The starting design is a 63-residue helical minibinder, modelled against an actinomycete DUF4919 domain-containing protein in which it rests on a largely helical surface. Nothing here was measured: every structure and every effect is a prediction.

Target: MSFDQSMETYALDPTPEHLEVLQRDIMALPDYDPLVQIAAVTTPLQQAGDHQGIVDALTSRMPGLFLAPGAHARLFRAYTELGDQAAADRERKFALLSMDAIRSSGTGEEEHPFRVLRVEDQYEVLAALGQHPSSQRTLSDERGDFDVHTVGEDREVWFELLWRERDRED

Starting design: MSEEAKKFLDEQVKEIKEYRKKAKPKNAWDKRALAFFTIENAVKLVAHKFGVDEEEVEDYLNQ

Structure prediction before any mutation:
Amino acid sequence: MSFDQSMETYALDPTPEHLEVLQRDIMALPDYDPLVQIAAVTTPLQQAGDHQGIVDALTSRMPGLFLAPGAHARLFRAYTELGDQAAADRERKFALLSMDAIRSSGTGEEEHPFRVLRVEDQYEVLAALGQHPSSQRTLSDERGDFDVHTVGEDREVWFELLWRERDRED
Amino acid sequence: MSEEAKKFLDEQVKEIKEYRKKAKPKNAWDKRALAFFTIENAVKLVAHKFGVDEEEVEDYLNQ
């Protein structure tokens, strides 16, 4: 199924099954990078006030950044600064959709981890939850591949790393 | 159609019309996003979300 087709299917009927198909199609895109560092790419441009540079950098990586809440949020802010309110409103909606896709996938507990397409997306979720991770560990077992963040005394937030299963099957 | 469905649809159509009127696509991503943000897709979304035939949704919009 193509990215366009799975995106339309999910937009029309946002079920877990349709989200899983969309996530697989995103991971199959040539410009998808689960280790992308959106903050590192955009921080120098932000410090220089180069809002068009931010748009260029992020849109050149699309559709591979689709459902990255941090990418869509940065595009929203950059388009707003440029006075392109139509694109800004679009990207705000995509940021909300992206965050909802992750937050609806689990609770962050070991038994119901959040499911993420990218390492950096984890930190967007933690920020949205008001959590400040002090440490993290990576673990892999027969259940899958996870990053586990310590966010307080004896409190943890679990993320399943979706691309790791695809990488094993290659 | 329920009042909830009508309200949801009216909000979606208003947002789509404003987006398409103001959109100035300048890159490949802008152009790709414009192709998804249409009244036709809003009709499909509402029909599916609220369990109503697309024709009924279209009839409401044409009043």

From the binder's first helix, Glu15 pairs with target Lys93 and Tyr19 lies against target Ala86 and Arg90. On the second, Trp29 sits among target Thr59, Met62, Pro63, Phe66 and Phe94 and hydrogen-bonds to Glu91. The third helix meets target Glu8, Leu12 and Asp13. Each design is made from, and compared with, the best so far, called the parent sequence.

What does E15K/R32V/F37V/L45R do? The design ranks worse and adopts a different pose. The binder gives up salt bridges to target Lys93 and Asp4, while Val32 settles near target Met7 and Phe94, Val37 moves to Ala86, and Arg45 trades Leu12 for Gln85 and Asp89. No one replacement can be blamed.

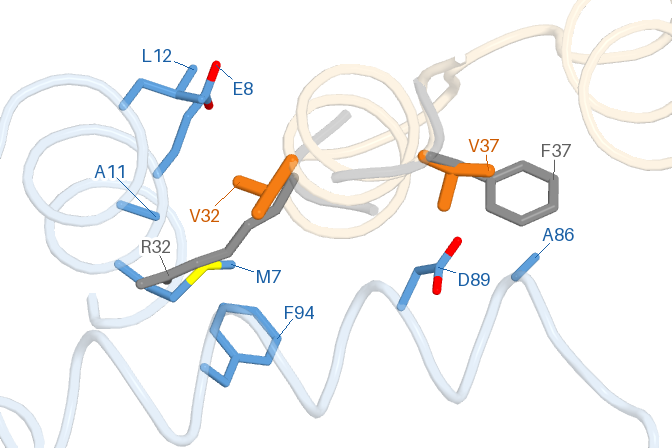
R32V and F37V near target Met7, Leu12, Ala86 and Phe94, with the old binder laid onto the new pose; old side chains are gray, new ones orange and target residues blue. Here and below, any dashes link polar atoms that lie close in one sampled model; the description keeps to bonds found in a majority of the models.

How does A33M fare? It is predicted to bind better and becomes the parent sequence. In the second helix, alanine reached only target Arg90, whereas methionine also meets Met7 and Phe94. The longer, flexible side chain probably fills hydrophobic space that alanine leaves empty.

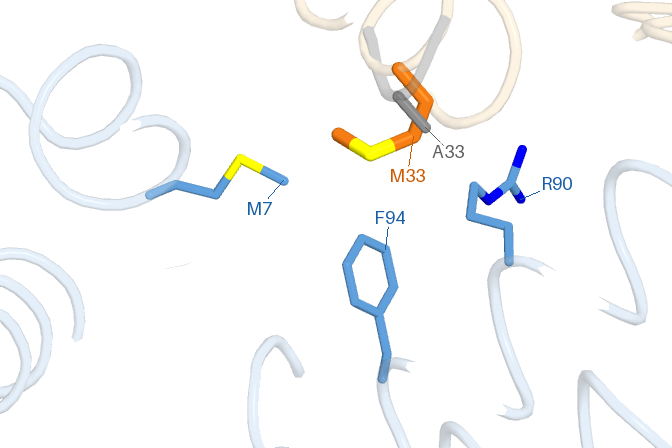
A33M with target Met7, Arg90 and Phe94.

What comes of F8L/K22R/D30L/F36I? It ranks far worse, with no reliable pose. Binder Phe8 and Lys22 were peripheral, but Asp30 bonded to target Tyr79 and Arg90, and Phe36 lay against Asp4 and Met7. Leucine cannot make aspartate's polar bonds, which may contribute.

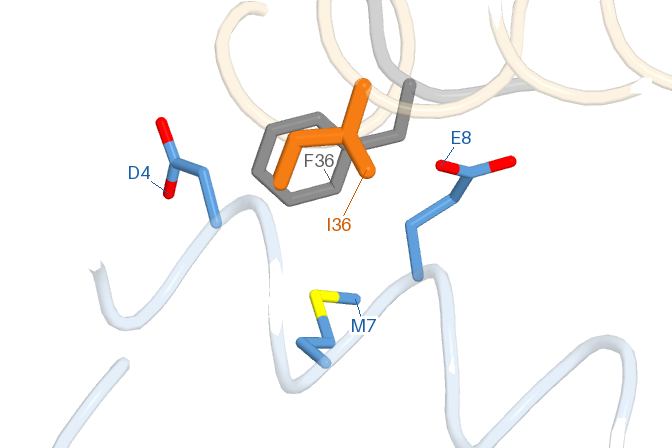
F36I beside target Asp4, Met7 and Glu8.

What about R32K/D53T? This design is superior by the score, and both replacements are carried forward. Lys32 keeps arginine's salt bridge to target Asp4, loop position 53 makes no steady contact either way, and binder Phe37 gains contact with target Arg90. These small differences do not clearly explain the gain.

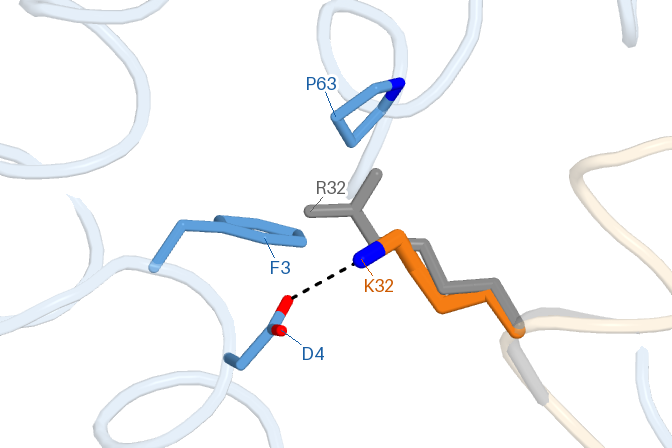
R32K near target Phe3, Asp4 and Pro63.

Where does D30Q/K32R/M33I/A42L land? It ranks about level, and the parent sequence stays. Gln30 gives up the salt bridge to target Arg90 but hydrogen-bonds to Asp84, whose charge previously faced a like one. Arg32 still pairs with target Asp4, Ile33 keeps Arg90 and Phe94 but not Met7, and Leu42 only grazes the target. Gains and losses may cancel.

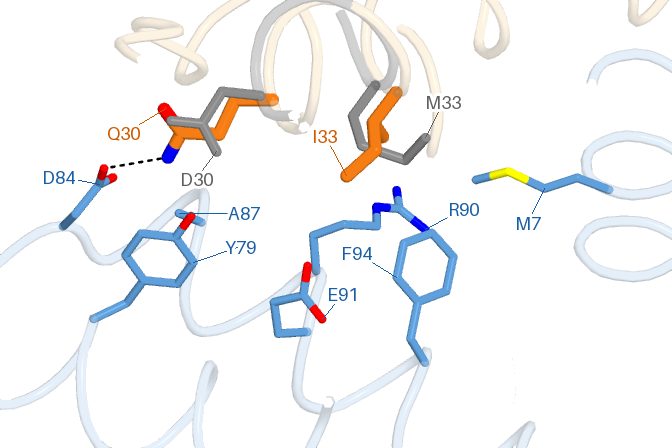
M33I and D30Q among target Met7, Tyr79, Asp84, Arg90 and Phe94.

What happens with N27M/W29Y/D30E/F37D? Predicted binding is far worse, and no dependable pose emerges. The replacements disturb the binder's hydrogen bonds to target Tyr79, shrink the ring at 29, and put a charge where Phe37 met target Arg90 and Phe94. Any of these could be costly.

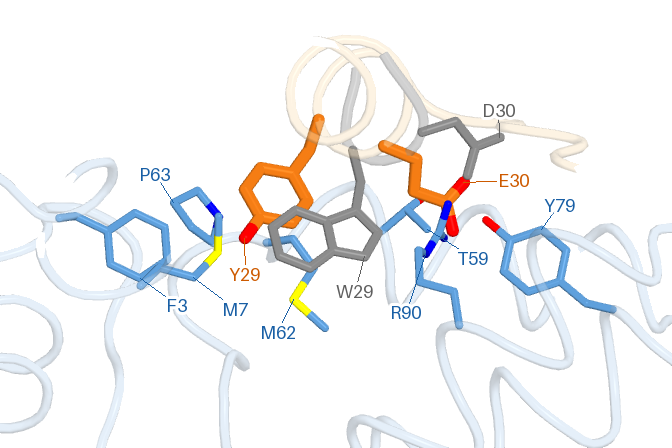
W29Y and D30E, laid onto the earlier pose, near target Thr59, Met62, Tyr79 and Arg90.

How does D30Y/A42G compare? It is far inferior by the score and cannot be placed with confidence. Tyrosine may be too bulky for the spot between target Tyr79 and Arg90. Binder Ala42 had no steady contact, but glycine there could loosen the third helix.

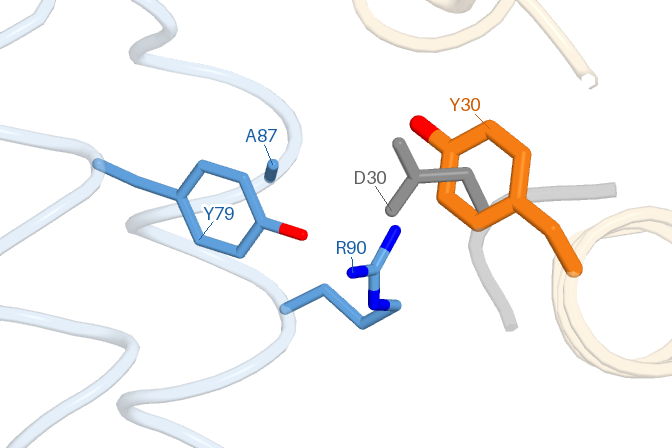
D30Y with target Tyr79, Ala87 and Arg90.

What is the effect of M33A? The design ranks worse. Alanine retains target Arg90 but loses Met7 and Phe94, and a hydrogen bond from binder His48 to target Asp13 does not compensate. This reversal supports a larger hydrophobic side chain at 33.

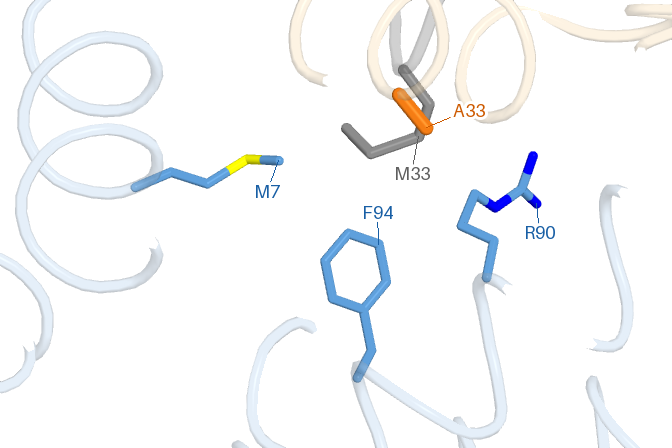
M33A with target Met7, Arg90 and Phe94.

How does W29Y/K49S turn out? It is predicted to bind far worse. Tyr29 still hydrogen-bonds to target Glu91 but no longer reaches Pro63, Phe66 or Phe94, suggesting that tryptophan's broad ring fills this pocket better. Ser49 also forfeits a salt bridge to target Asp13, so the cost may be shared.

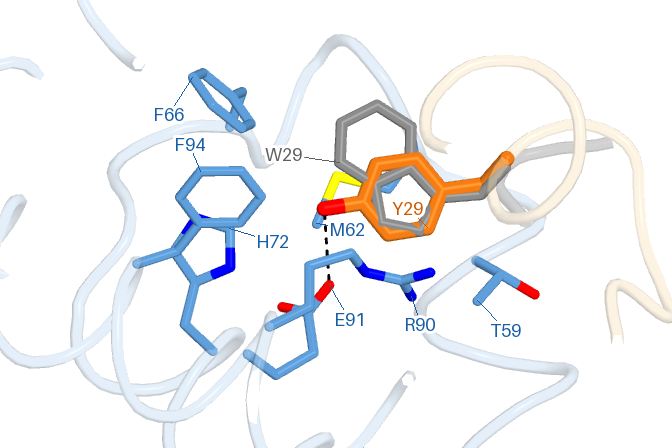
W29Y among target Thr59, Met62, Phe66, Glu91 and Phe94.

What follows from N27T/W29L/F36H/N41Y? The design ranks far worse and lacks a trustworthy pose. Leucine offers neither tryptophan's area nor its hydrogen bond, and histidine brings polarity beside target Met7. The two replaced asparagines had bonded to target Tyr79 and Glu8. These effects cannot be separated.

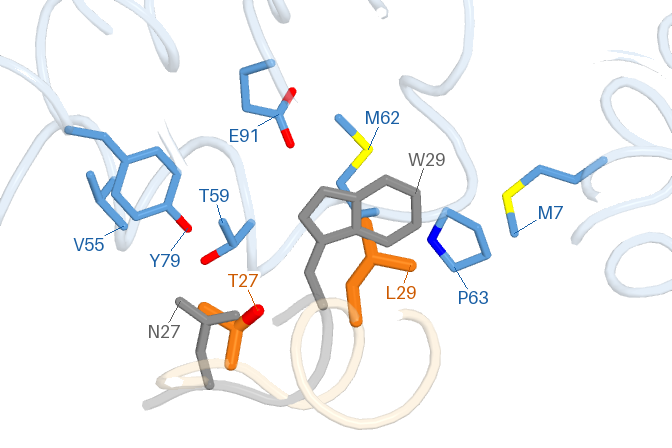
W29L and N27T, laid onto the earlier pose, near target Thr59, Met62, Tyr79 and Glu91.

What does I16V/A23M/N27S/H48N do? It ranks better, and all four replacements enter the parent sequence. In the binder's loop, Met23 lies against target Ala86 and Ala87, where alanine only brushed Ala86. Asn48 hydrogen-bonds to the backbone of target Leu12 and touches Asp13, while binder Phe36, Asn41 and Lys44 gain contact with Leu12. Val16 stays off the interface. The gains apparently outweigh the loss of hydrogen bonds from positions 27 and 30 to target Tyr79 and of Met33's contact with target Met7.

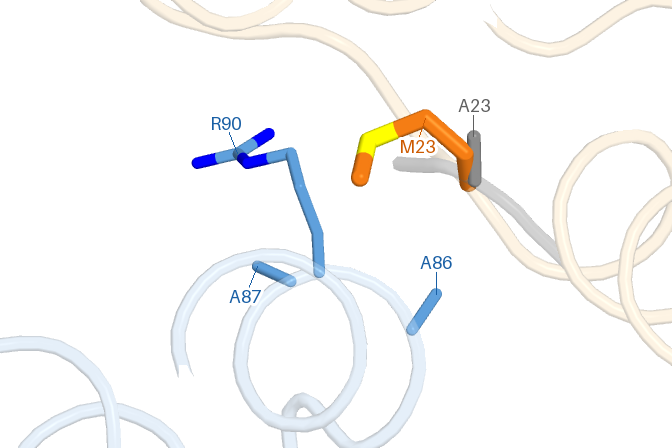
A23M with target Ala86, Ala87 and Arg90.

How does E40K fare? It is far inferior by the score. Glu40, in the third helix, had no steady target contact, and lysine merely skims target Leu12. Yet the pose shifts, breaking the bonds from binder Glu15 to target Lys93 and from binder Tyr19 to target Arg90. Local contacts do not explain why the charge reversal does this.

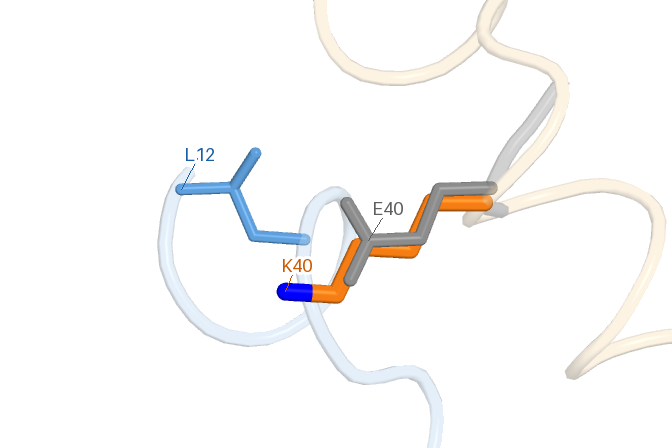
E40K near target Leu12, with the old binder laid onto the new pose.

What about F36L? The rank is essentially unchanged, so phenylalanine stays. Leucine keeps target Met7 and Glu8 and exchanges Ala11 and Leu12 for Phe94, while binder Met33 regains target Met7. This position seems to accept a hydrophobic side chain without a ring.

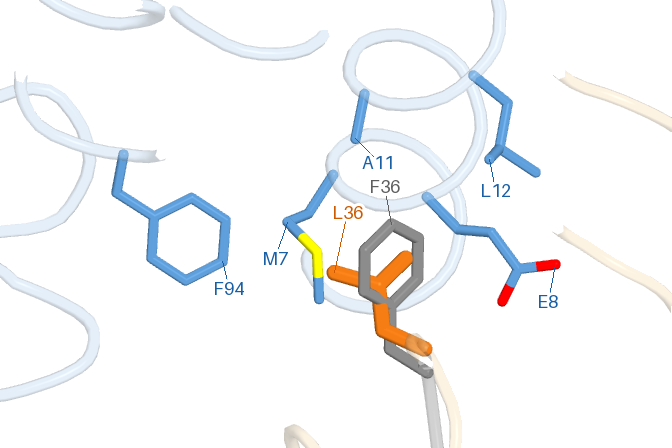
F36L among target Met7, Glu8, Ala11, Leu12 and Phe94.

Where does K32T/F36Y land? It ranks far worse, with no credible pose. Threonine cannot form the salt bridge to target Asp4, and tyrosine adds a hydroxyl to the mostly nonpolar patch around target Met7, Ala11 and Leu12. Either or both may be responsible.

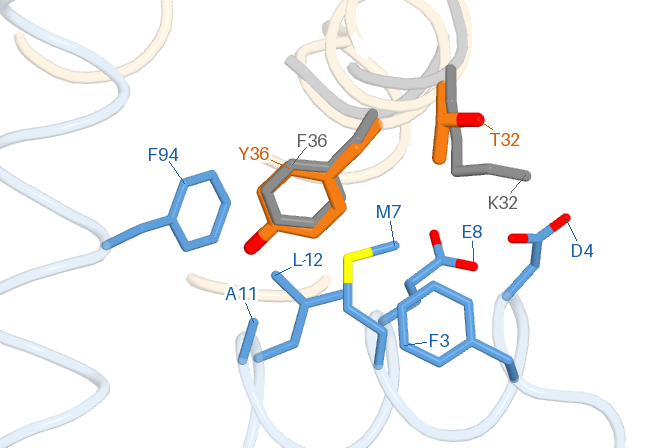
F36Y and K32T near target Asp4, Met7, Ala11 and Leu12.

What comes of E15L/Y19R/F37M/N41D? The design is predicted to bind far worse, and its placement is uncertain. Leu15 cannot pair with target Lys93, and Met37 lacks the ring that met Arg90 and Phe94. In the parent's pose, Arg19 would face target Arg90 and Asp41 would face target Glu8, both plausible repulsions.

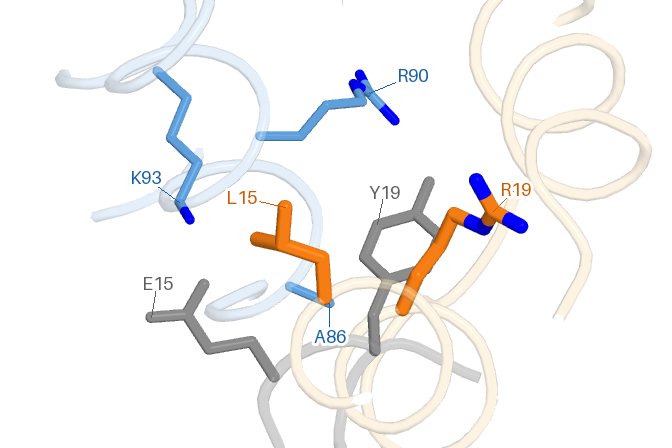
Y19R and E15L with target Ala86, Arg90 and Lys93.

How does Q12E/Y19W/M23K/N48Y compare? It ranks far worse, and no pose is convincing. Binder Gln12 was marginal, but the other replacements enlarge the ring against target Arg90, put a charge by Ala86 and Ala87, and swap the small amide bonded to Leu12's backbone for a bulky ring. Their individual costs are unknown.

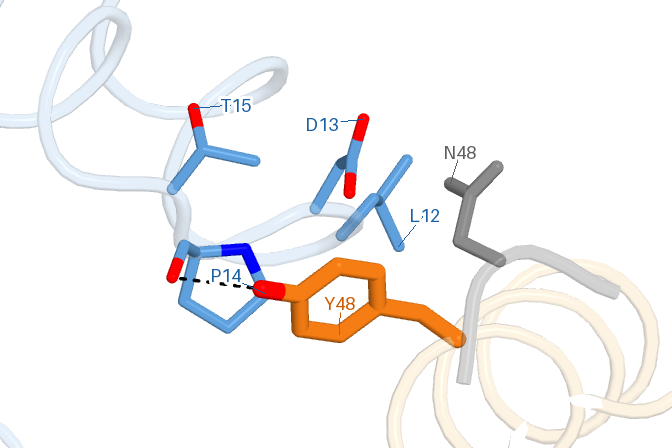
N48Y beside target Leu12, Asp13, Pro14 and Thr15.

What happens with S27T/F37L? The design is inferior by the score, and the pose shifts. Thr27 loses serine's faint contact with target Thr59. Leu37 keeps target Phe94 but moves from Arg90 to Lys93, and binder Tyr19 loses its hydrogen bond to Arg90. A flat ring at 37 may hold that arginine better.

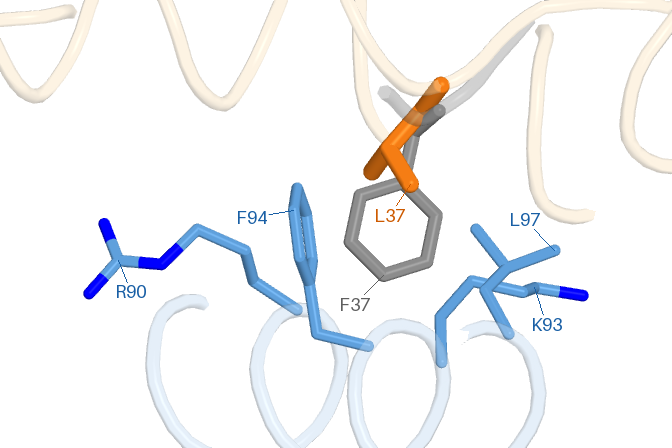
F37L near target Arg90, Lys93 and Phe94, with the old binder laid onto the new pose.

How does Y19F/S27L turn out? It ranks far worse. Phe19 still lies on target Ala86 and Arg90 but has no hydroxyl to bond with the arginine. Leu27 presses against target Thr59, while binder Met23 leaves both target alanines and Trp29 loses its bond to target Glu91. The missing hydroxyl and the bulkier loop are both possible causes.

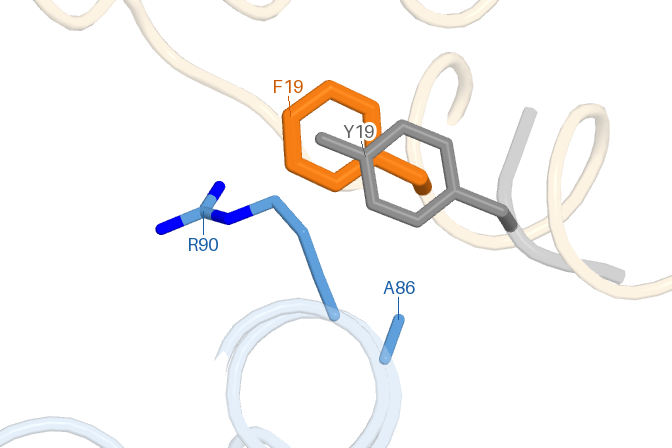
Y19F with target Ala86 and Arg90.

What is the effect of K22R/F37L? Predicted binding is far worse, again with a shifted pose. Position 22 loses its faint contact with target Ala86, Leu37 trades target Arg90 for Lys93, and binder Tyr19 slides toward target Asp89. The recurring shift implicates F37L, although it never appears alone.

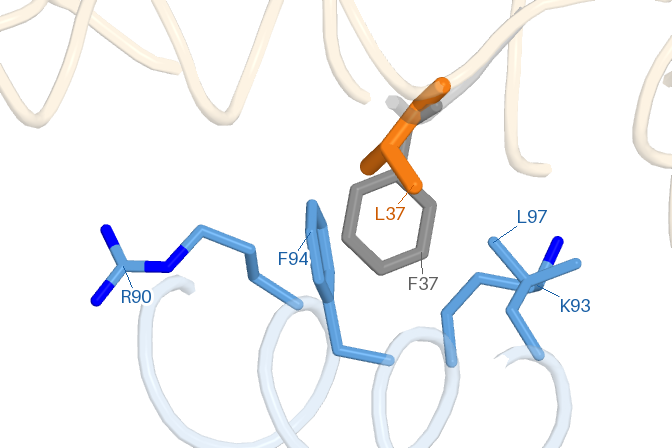
F37L beside target Arg90, Lys93, Phe94 and Leu97, with the old binder laid onto the new pose.

The best design overall carries I16V/A23M/N27S/R32K/A33M/H48N/D53T. It ranks far better than the start, and its interface is predicted with confidence.

Final design: MSEEAKKFLDEQVKEVKEYRKKMKPKSAWDKKMLAFFTIENAVKLVANKFGVTEEEVEDYLNQ

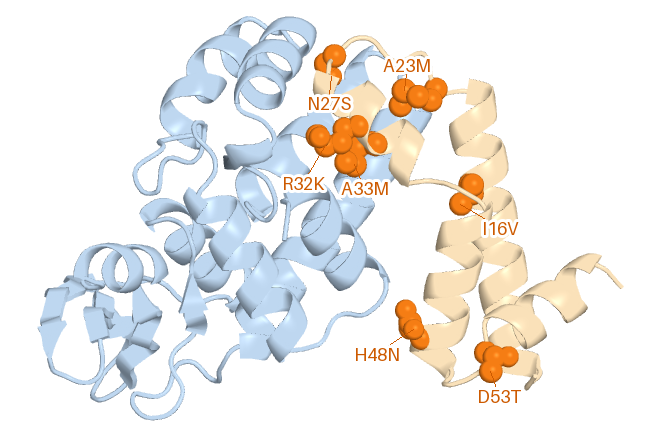
The whole final complex, with the target pale blue, the binder pale orange and side chains that differ from the start as orange spheres.

Against this target, the predictions favor a hydrophobic centre: tryptophan at binder position 29 in the pocket formed by target Met62, Pro63, Phe66 and Phe94; methionine, or perhaps isoleucine, at 33 and phenylalanine at 37 against target Arg90 and Phe94; and phenylalanine or leucine at 36 by target Met7. Only at 33 is a gain traced to a single replacement.

Around that centre they favor Glu15 facing target Lys93, Tyr19 and a compact polar residue at 30 near target Arg90, and a positive charge at 32 for target Asp4. Met23 over target Ala86 and Ala87, and Asn48 at the backbone of target Leu12, belong to the best design but arrive together. The predictions argue against alanine at 33 and lysine at 40 and, on evidence from combined replacements, against smaller residues at 29, leucine or tyrosine at 30, polar rings at 36, and giving up Tyr19 or Phe37.